A minibinder against a YgiT-type zinc finger protein

The starting design is an 82-residue minibinder that lays two helices and the loop between them against its target, a YgiT-type zinc finger domain-containing protein. All structures and binding outcomes here are computed predictions, not measurements.

Target sequence: MKCVICKHGETKEGTTTVTFDRDGMTLVVKDVPAQVCTNCGEDYVDEHVAHEILAIAERMAKSGAQVDVRRYVPGSAMPC

Starting binder: NSPMARSAMTFLKHLRILVEMVRRFKKGGLNVSERTIKKVRRHISVAIKDLEELRKSGDPDYEALKREFDSLVSEFKRLMAQ

Co-folded model of the target and the binder:
Amino acid sequence: MKCVICKHGETKEGTTTVTFDRDGMTLVVKDVPAQVCTNCGEDYVDEHVAHEILAIAERMAKSGAQVDVRRYVPGSAMPC
Amino acid sequence: NSPMARSAMTFLKHLRILVEMVRRFKKGGLNVSERTIKKVRRHISVAIKDLEELRKSGDPDYEALKREFDSLVSEFKRLMAQ
Repeated sequence: MKCVICKHGETKEGTTTVTFDRDGMTLVVKDVPAQVCTNCGEDYVDEHVAHEILAIAERMAKSGAQVDVRRYVPGSAMPC
Repeated sequence: NSPMARSAMTFLKHLRILVEMVRRFKKGGLNVSERTIKKVRRHISVAIKDLEELRKSGDPDYEALKREFDSLVSEFKRLMAQ
């Protein structure tokens, strides 16, 4: 798609890294699917993927982990 | 819908996703990173310009899209005040 921020680039399928922080807790989720602008680098994560990442972050925040670095896996927000 | 209106619908979709992420961060007690705040502000800034162009074009979708945008900005401001 045409980038809505820079208006000049076209986005391509790629990945981005999403980081969450809370009082010394850090979660890093790598290989998150995103459309990435070839001109300005703005990334666009689909709503479904964003919801899964947020669910993962919410669970980790409740667990009390200080640092977690993981790769995105579709369905990784499984409630069990 | 005109090409301009479709473009506005696209940036509002992404802005909505970003604002939802901020809401979920706040609900979960997570800090909203400066990078995320800058990302939301960048999207808002561009959206203001795009909506003004839509208004000038006389597009019939302007009023509905402006209403959604104003709602999202209000939500973001509320979340930042917490």

The binder's first helix runs from the target's V4, which meets T10 and F11, along the target helix to F20 and L54, which meet F25. In the loop, N31 pairs backbone to backbone with the target strand at D21. The second helix covers the target's I5, offers R35, K39 and R42 to the acidic pair E42 and D43, and forms a salt bridge from D50 to the target's K7.

The first mutant combines G28I and H43R. G28, in the first helix, only grazes the target's R22, while H43, in the second, rests on I5 and Y44 and hydrogen-bonds to E42. With both changes, predicted affinity rises, and this becomes the running best. I28 lies against the target's E58, and R43 keeps the histidine's packing while forming a salt bridge with E42 and a hydrogen bond to the D43 backbone. A long cation plausibly suits that acidic patch, but the credit cannot be divided between the changes.

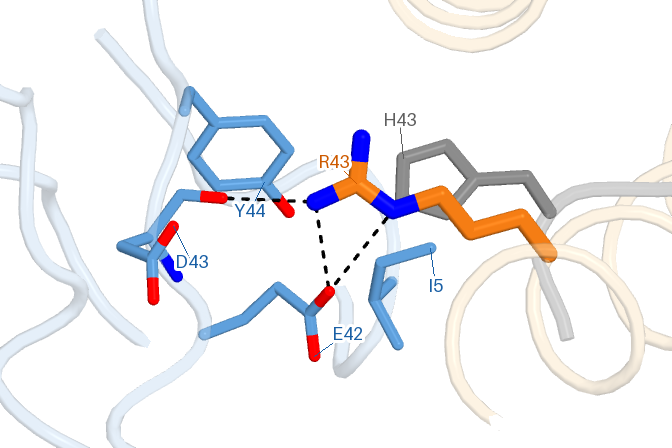
H43R beside target I5, E42, D43 and Y44, with the old side chain gray, the new one orange and target residues blue. Here and below, any dashes link polar atoms that lie close in one sampled model; the text counts only contacts that most of the models share.

K39N replaces a second-helix lysine that lies against the target's E42 and engages D43 through both a salt bridge and a hydrogen bond to its backbone. Built from the running best, this mutant is predicted to be the weaker binder. The asparagine only brushes E42, probably because it lacks both the reach and the charge of lysine.

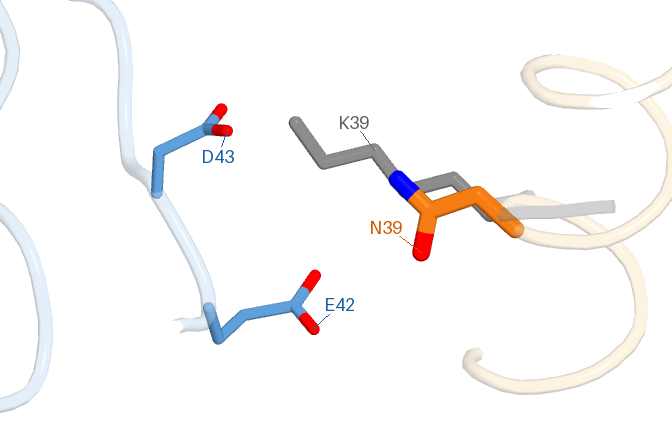
K39N with target E42 and D43.

L30V alters the loop, where leucine nestles among the target's R22, L27, A57 and A61. What it does, basically, is reduce predicted binding. Valine touches only the target's F20, and the binder's S33 loses its backbone pairing with T19. The shorter, branched side chain seems unable to span strand and helix as leucine does.

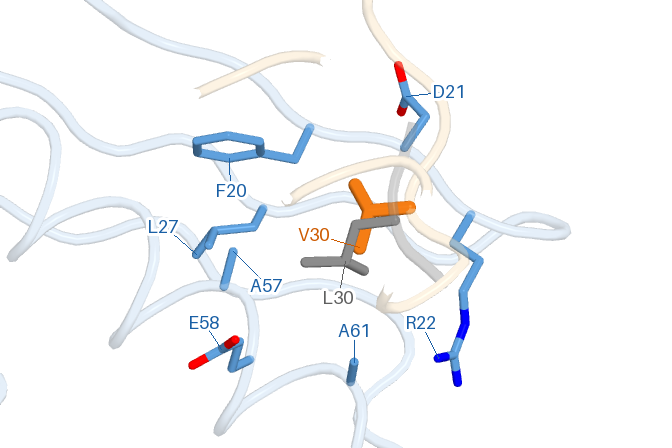
L30V with target F20, D21, R22, L27, A57, E58 and A61.

L30H puts a polar ring in place of that leucine, between the target's strands and helix. Where this change is made, modelled affinity slips. Histidine keeps only the target's R22, and the backbone pairing with T19 again goes. It is probably a poor match for the nonpolar surface of L27, A57 and A61.

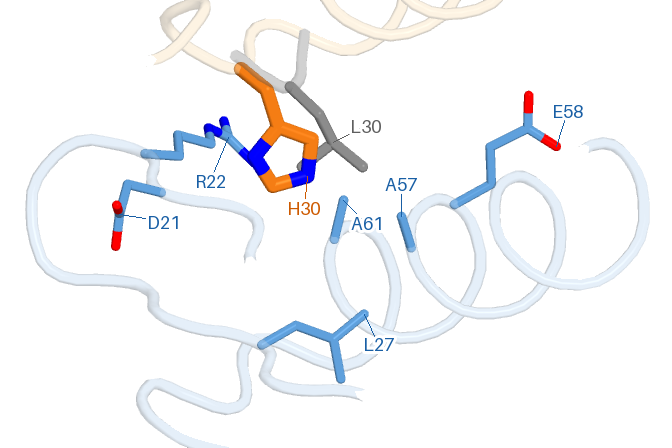
L30H with target D21, R22, L27, A57, E58 and A61.

The next mutant pairs L30H with S33Y, changing both that leucine and the loop serine that sits on the target's T19. Incorporating the two is expected to reduce affinity sharply. No reliable bound arrangement emerges, so there are no new contacts to read. Since L30H alone costs less, the tyrosine appears to add harm in this background, perhaps by crowding the strand.

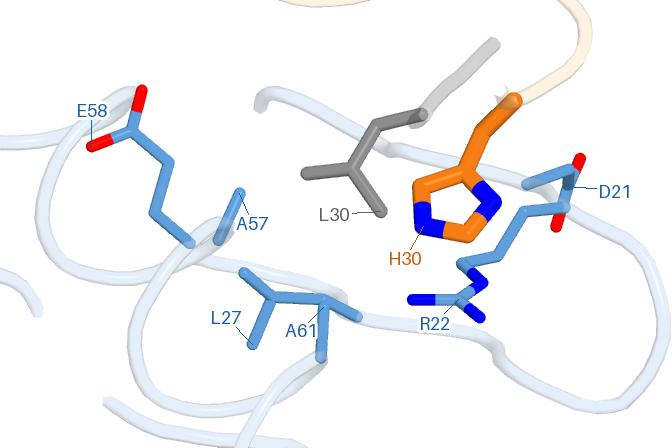
The L30H change of this pair, with target D21, R22, L27, A57, E58 and A61.

T10W and S33L come together, replacing a first-helix threonine that touches the target's V4 and the serine paired with its T19. With these changes, computed affinity falls. W10 reaches the target's M1 as well as V4, and L33 lies on T19 and D21, but the backbone hydrogen bond to T19 is gone. That loss may outweigh the added packing, though neither change is tested alone.

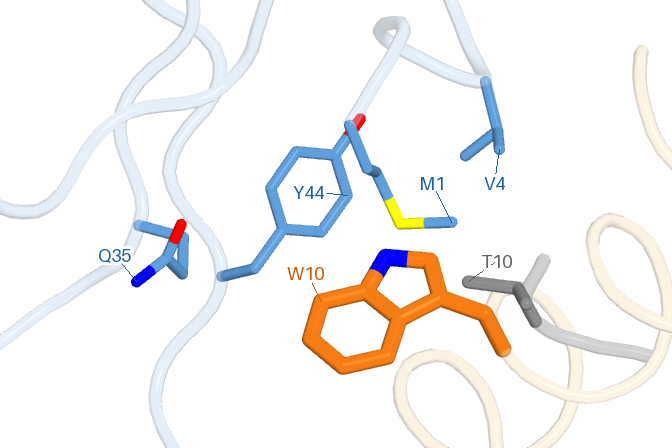
T10W with target M1, V4, Q35 and Y44.

L30Y returns to the leucine held by the target's R22, L27, A57 and A61. The resulting mutant is predicted to bind more weakly than the running best. Tyrosine spreads over the target's F20, D21, R22, M25 and A57 and hydrogen-bonds to the A57 backbone, yet it misses L27, and the T19 pairing is lost. The loop probably has to shift to accommodate the ring.

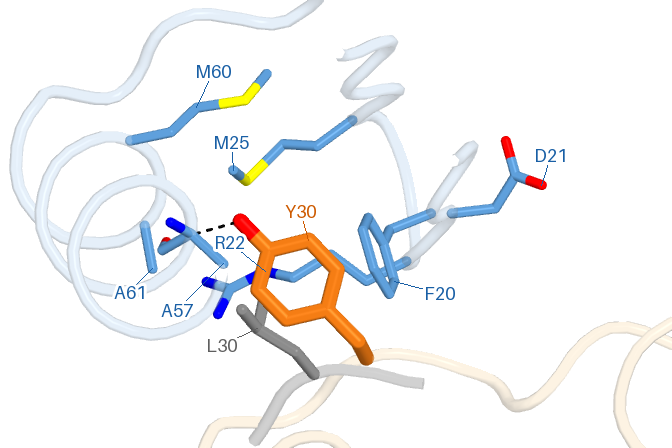
L30Y with target F20, D21, R22, M25, A57, M60 and A61.

D50W exchanges the second-helix aspartate that forms a salt bridge with the target's K7. What this does is greatly reduce predicted binding. The binder can no longer be placed on the target with confidence. Tryptophan cannot supply the charge that pairs with lysine, and its bulk may be a problem too.

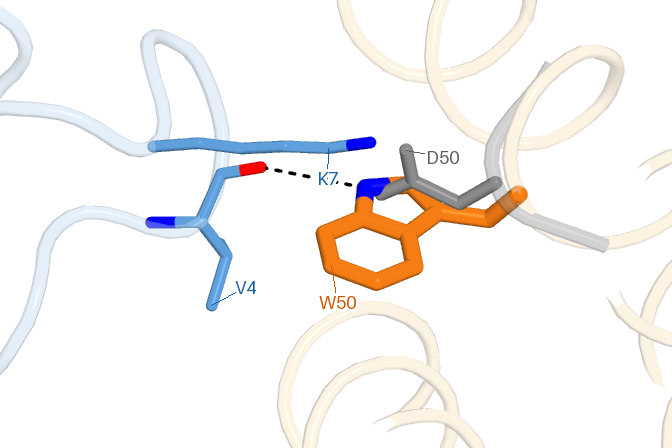
D50W with target V4 and K7.

K39A and R43F together replace two basic residues that engage the target's E42 and D43, the arginine also resting on I5 and Y44. Where both are made, modelled affinity drops steeply. No trustworthy complex results, and the likely reason is that the acidic patch loses two charged partners at once.

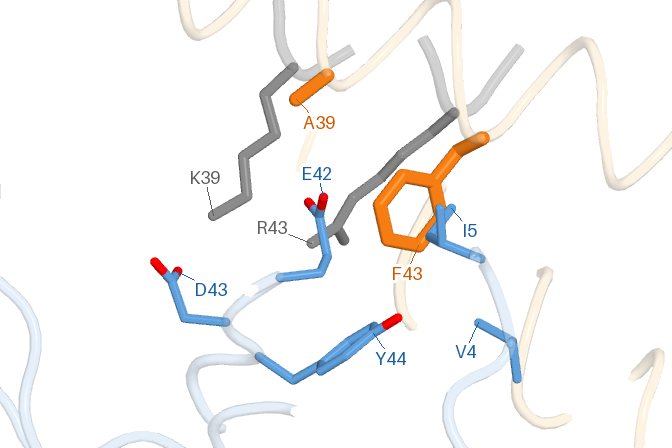
R43F and K39A with target V4, I5, E42, D43 and Y44.

K39R with R42A changes the lysine bound to the target's D43 and an arginine that, in the running best, only skims I5 and E42. Incorporating this pair is expected to reduce affinity severely. Again there is no dependable structure, and the old contacts do not explain so large an effect. R42 may contribute through its charge, or position 39 may need lysine's particular shape.

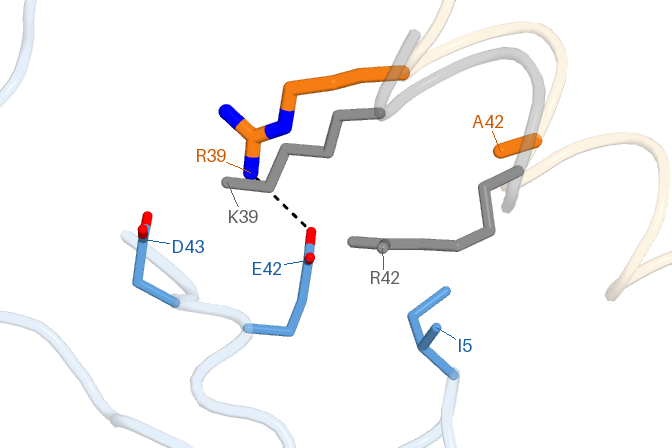
K39R and R42A with target I5, E42 and D43.

R43F now comes alone, at the arginine that lies on the target's I5 and Y44 and bonds to E42 and the D43 backbone. With this change, predicted affinity falls. Phenylalanine still lies against I5, E42 and Y44 but makes neither polar interaction, which suggests that those bonds matter beyond simply filling the space. The loss is smaller than when K39A accompanies it, again pointing to a role for the lysine.

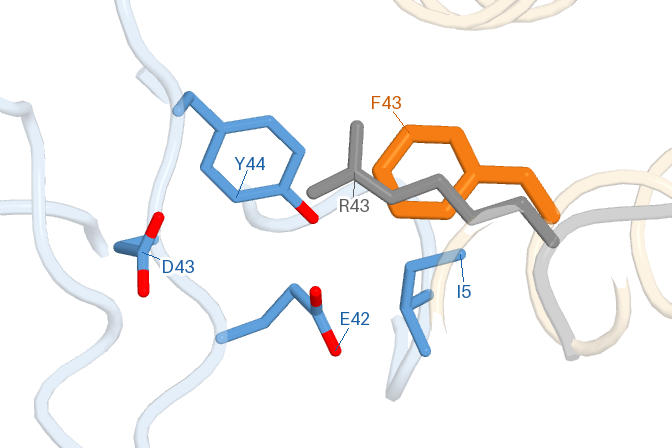
R43F with target I5, E42, D43 and Y44.

S7T adds a methyl group to a first-helix serine in glancing contact with the target's V4. Built from the running best, the mutant is predicted to be neither appreciably stronger nor weaker, and it is not carried forward. Threonine touches V4 just as lightly, so the methyl seems to have little to do.

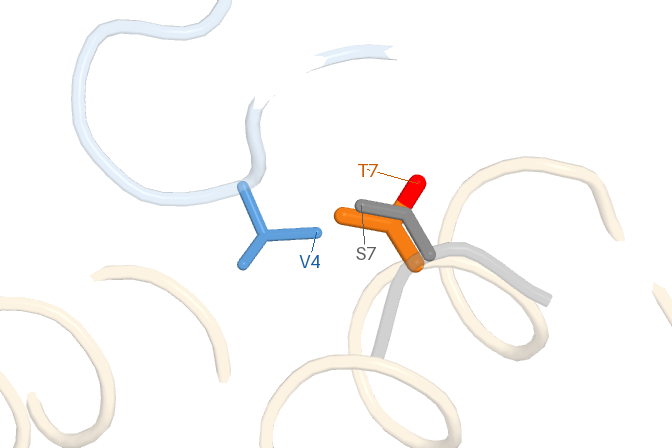
S7T with target V4.

F25A removes a first-helix ring that sits against the target's F20, L54 and A57. What it does is boost predicted binding by a large margin, making this the running best. Alanine touches only F20, but the binder's M21 now reaches the target's L54, and its R24 hydrogen-bonds to H51. The phenylalanine may have been propping the helices apart, so that removing it lets its neighbours settle. A residue can make many contacts and still be in the way.

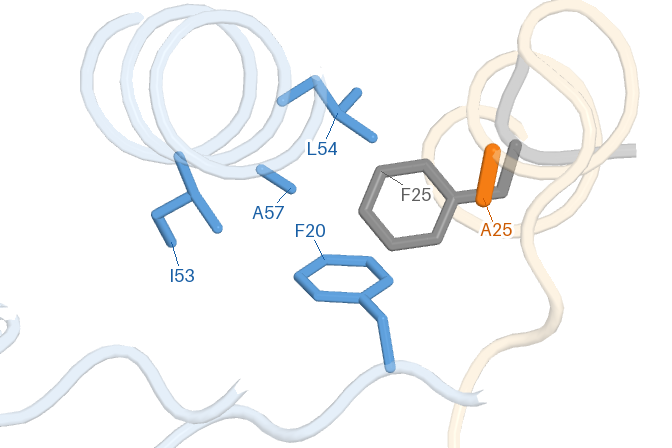
F25A with target F20, I53, L54 and A57.

On this background, L30F replaces a leucine that now contacts the target's F20, R22, L27 and A57. Where the change is made, computed affinity slips. Phenylalanine adds the target's D21, M25 and A61 but gives up L27, while the binder's R24 leaves H51 and its V32 leaves F20. Every replacement modelled in a complex at this position misses L27, so leucine's fit probably matters more than the area covered.

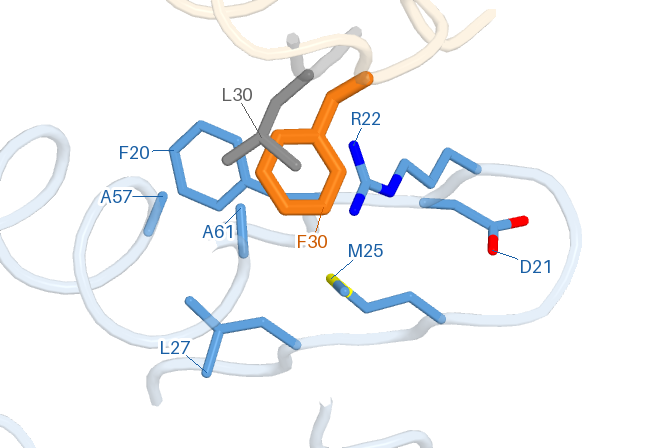
L30F with target F20, D21, R22, M25, L27, A57 and A61.

S7T returns alongside I28T, changing the serine near the target's V4 and the isoleucine on its E58. Incorporating both is expected to reduce affinity. Each threonine keeps its predecessor's contact, but the binder's L30 loses the target's L27. Since S7T was about neutral earlier, suspicion falls on the smaller, more polar residue at 28, though the background has since changed.

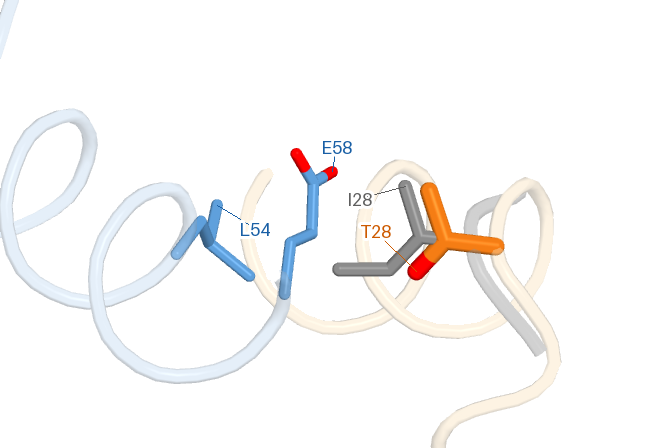
I28T with target L54 and E58.

F11L replaces a first-helix phenylalanine lying on the target's V4 and I5. With this change, predicted affinity rises, and the mutant becomes the running best. Leucine touches only V4, while the binder's K39 gains a salt bridge with the target's E42. A smaller side chain here may let the second helix sit better against the acidic patch.

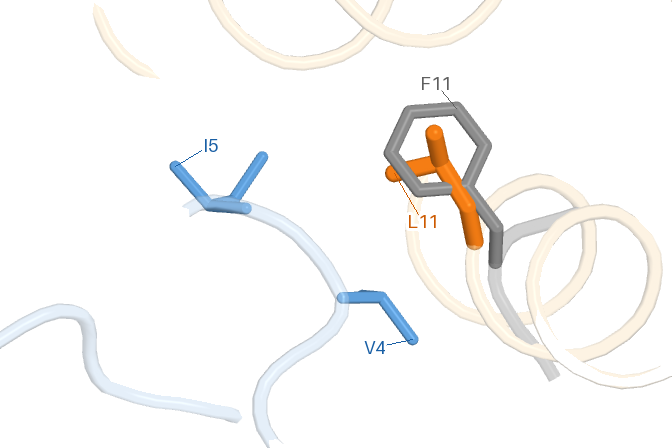
F11L with target V4 and I5.

V32K puts a charge in the loop, where valine leans on the target's F20. This mutant is predicted to be a weaker binder than the running best. Lysine still touches F20, but the binder's M21 loses F20 and L54, and its K39 loses the salt bridge to E42. A charged side chain probably unsettles this nonpolar cluster.

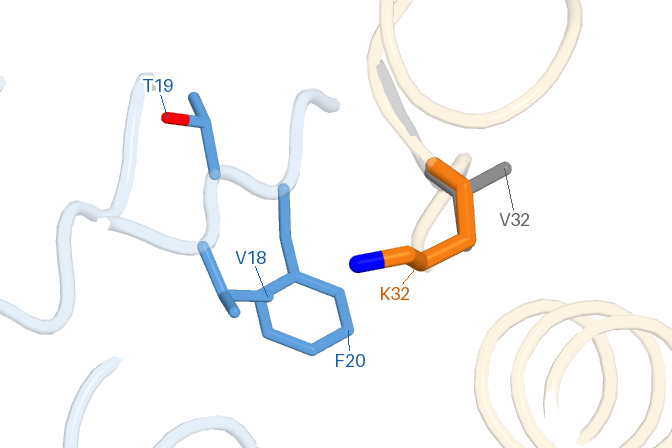
V32K with target V18, T19 and F20.

L11Y puts a ring, now bearing a hydroxyl, where leucine touches the target's V4. What this does, basically, is cut predicted binding drastically. Tyrosine still meets V4, but the binder's K39 loses both its salt bridge to the target's E42 and its hydrogen bond to the D43 backbone. Both aromatic residues fare worse than leucine here, suggesting that bulk at this spot disturbs the neighbouring helix.

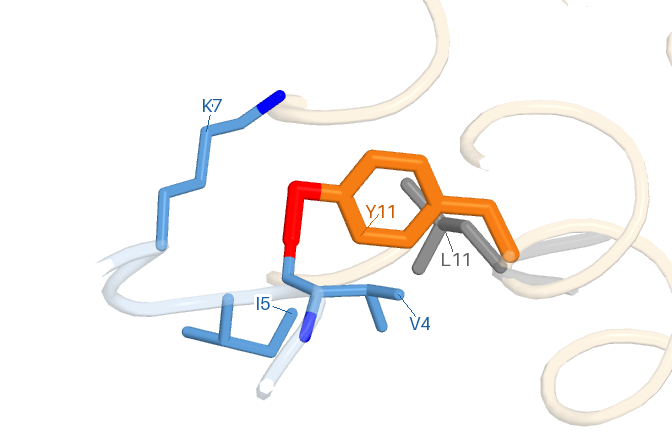
L11Y with target V4, I5 and K7.

The best design overall carries F11L, F25A, G28I and H43R. It is predicted to bind far better than the start, with a confidently modelled interface.

Final binder: NSPMARSAMTLLKHLRILVEMVRRAKKIGLNVSERTIKKVRRRISVAIKDLEELRKSGDPDYEALKREFDSLVSEFKRLMAQ

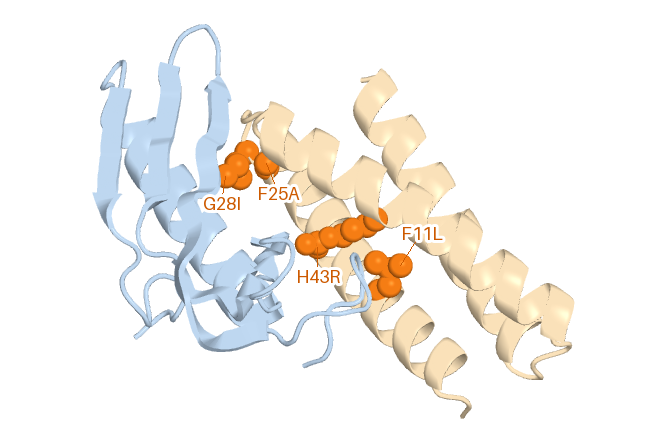
The whole final complex, with the target pale blue, the binder pale orange and the side chains that differ from the start as orange spheres.

The predictions favor a binder that answers the target's charges along its second helix: lysine at 39 and arginine at 43 against E42 and D43, and aspartate at 50 opposite K7. R42 is worth keeping, although its contribution is never isolated. Around the target's F20 and L27, they favor a loop with leucine at 30, the nonpolar valine at 32, and serine at 33 with its backbone paired to T19.

Along the first helix, they favor nonpolar side chains of restrained size: leucine at 11 against the target's V4, alanine at 25 against F20, and probably isoleucine at 28 against E58. The things to avoid are aromatic rings at binder positions 11, 25 and 30, a shorter side chain at 30, lysine at 32, probably bulk at 33, and the loss of charge at 39, 43 or 50.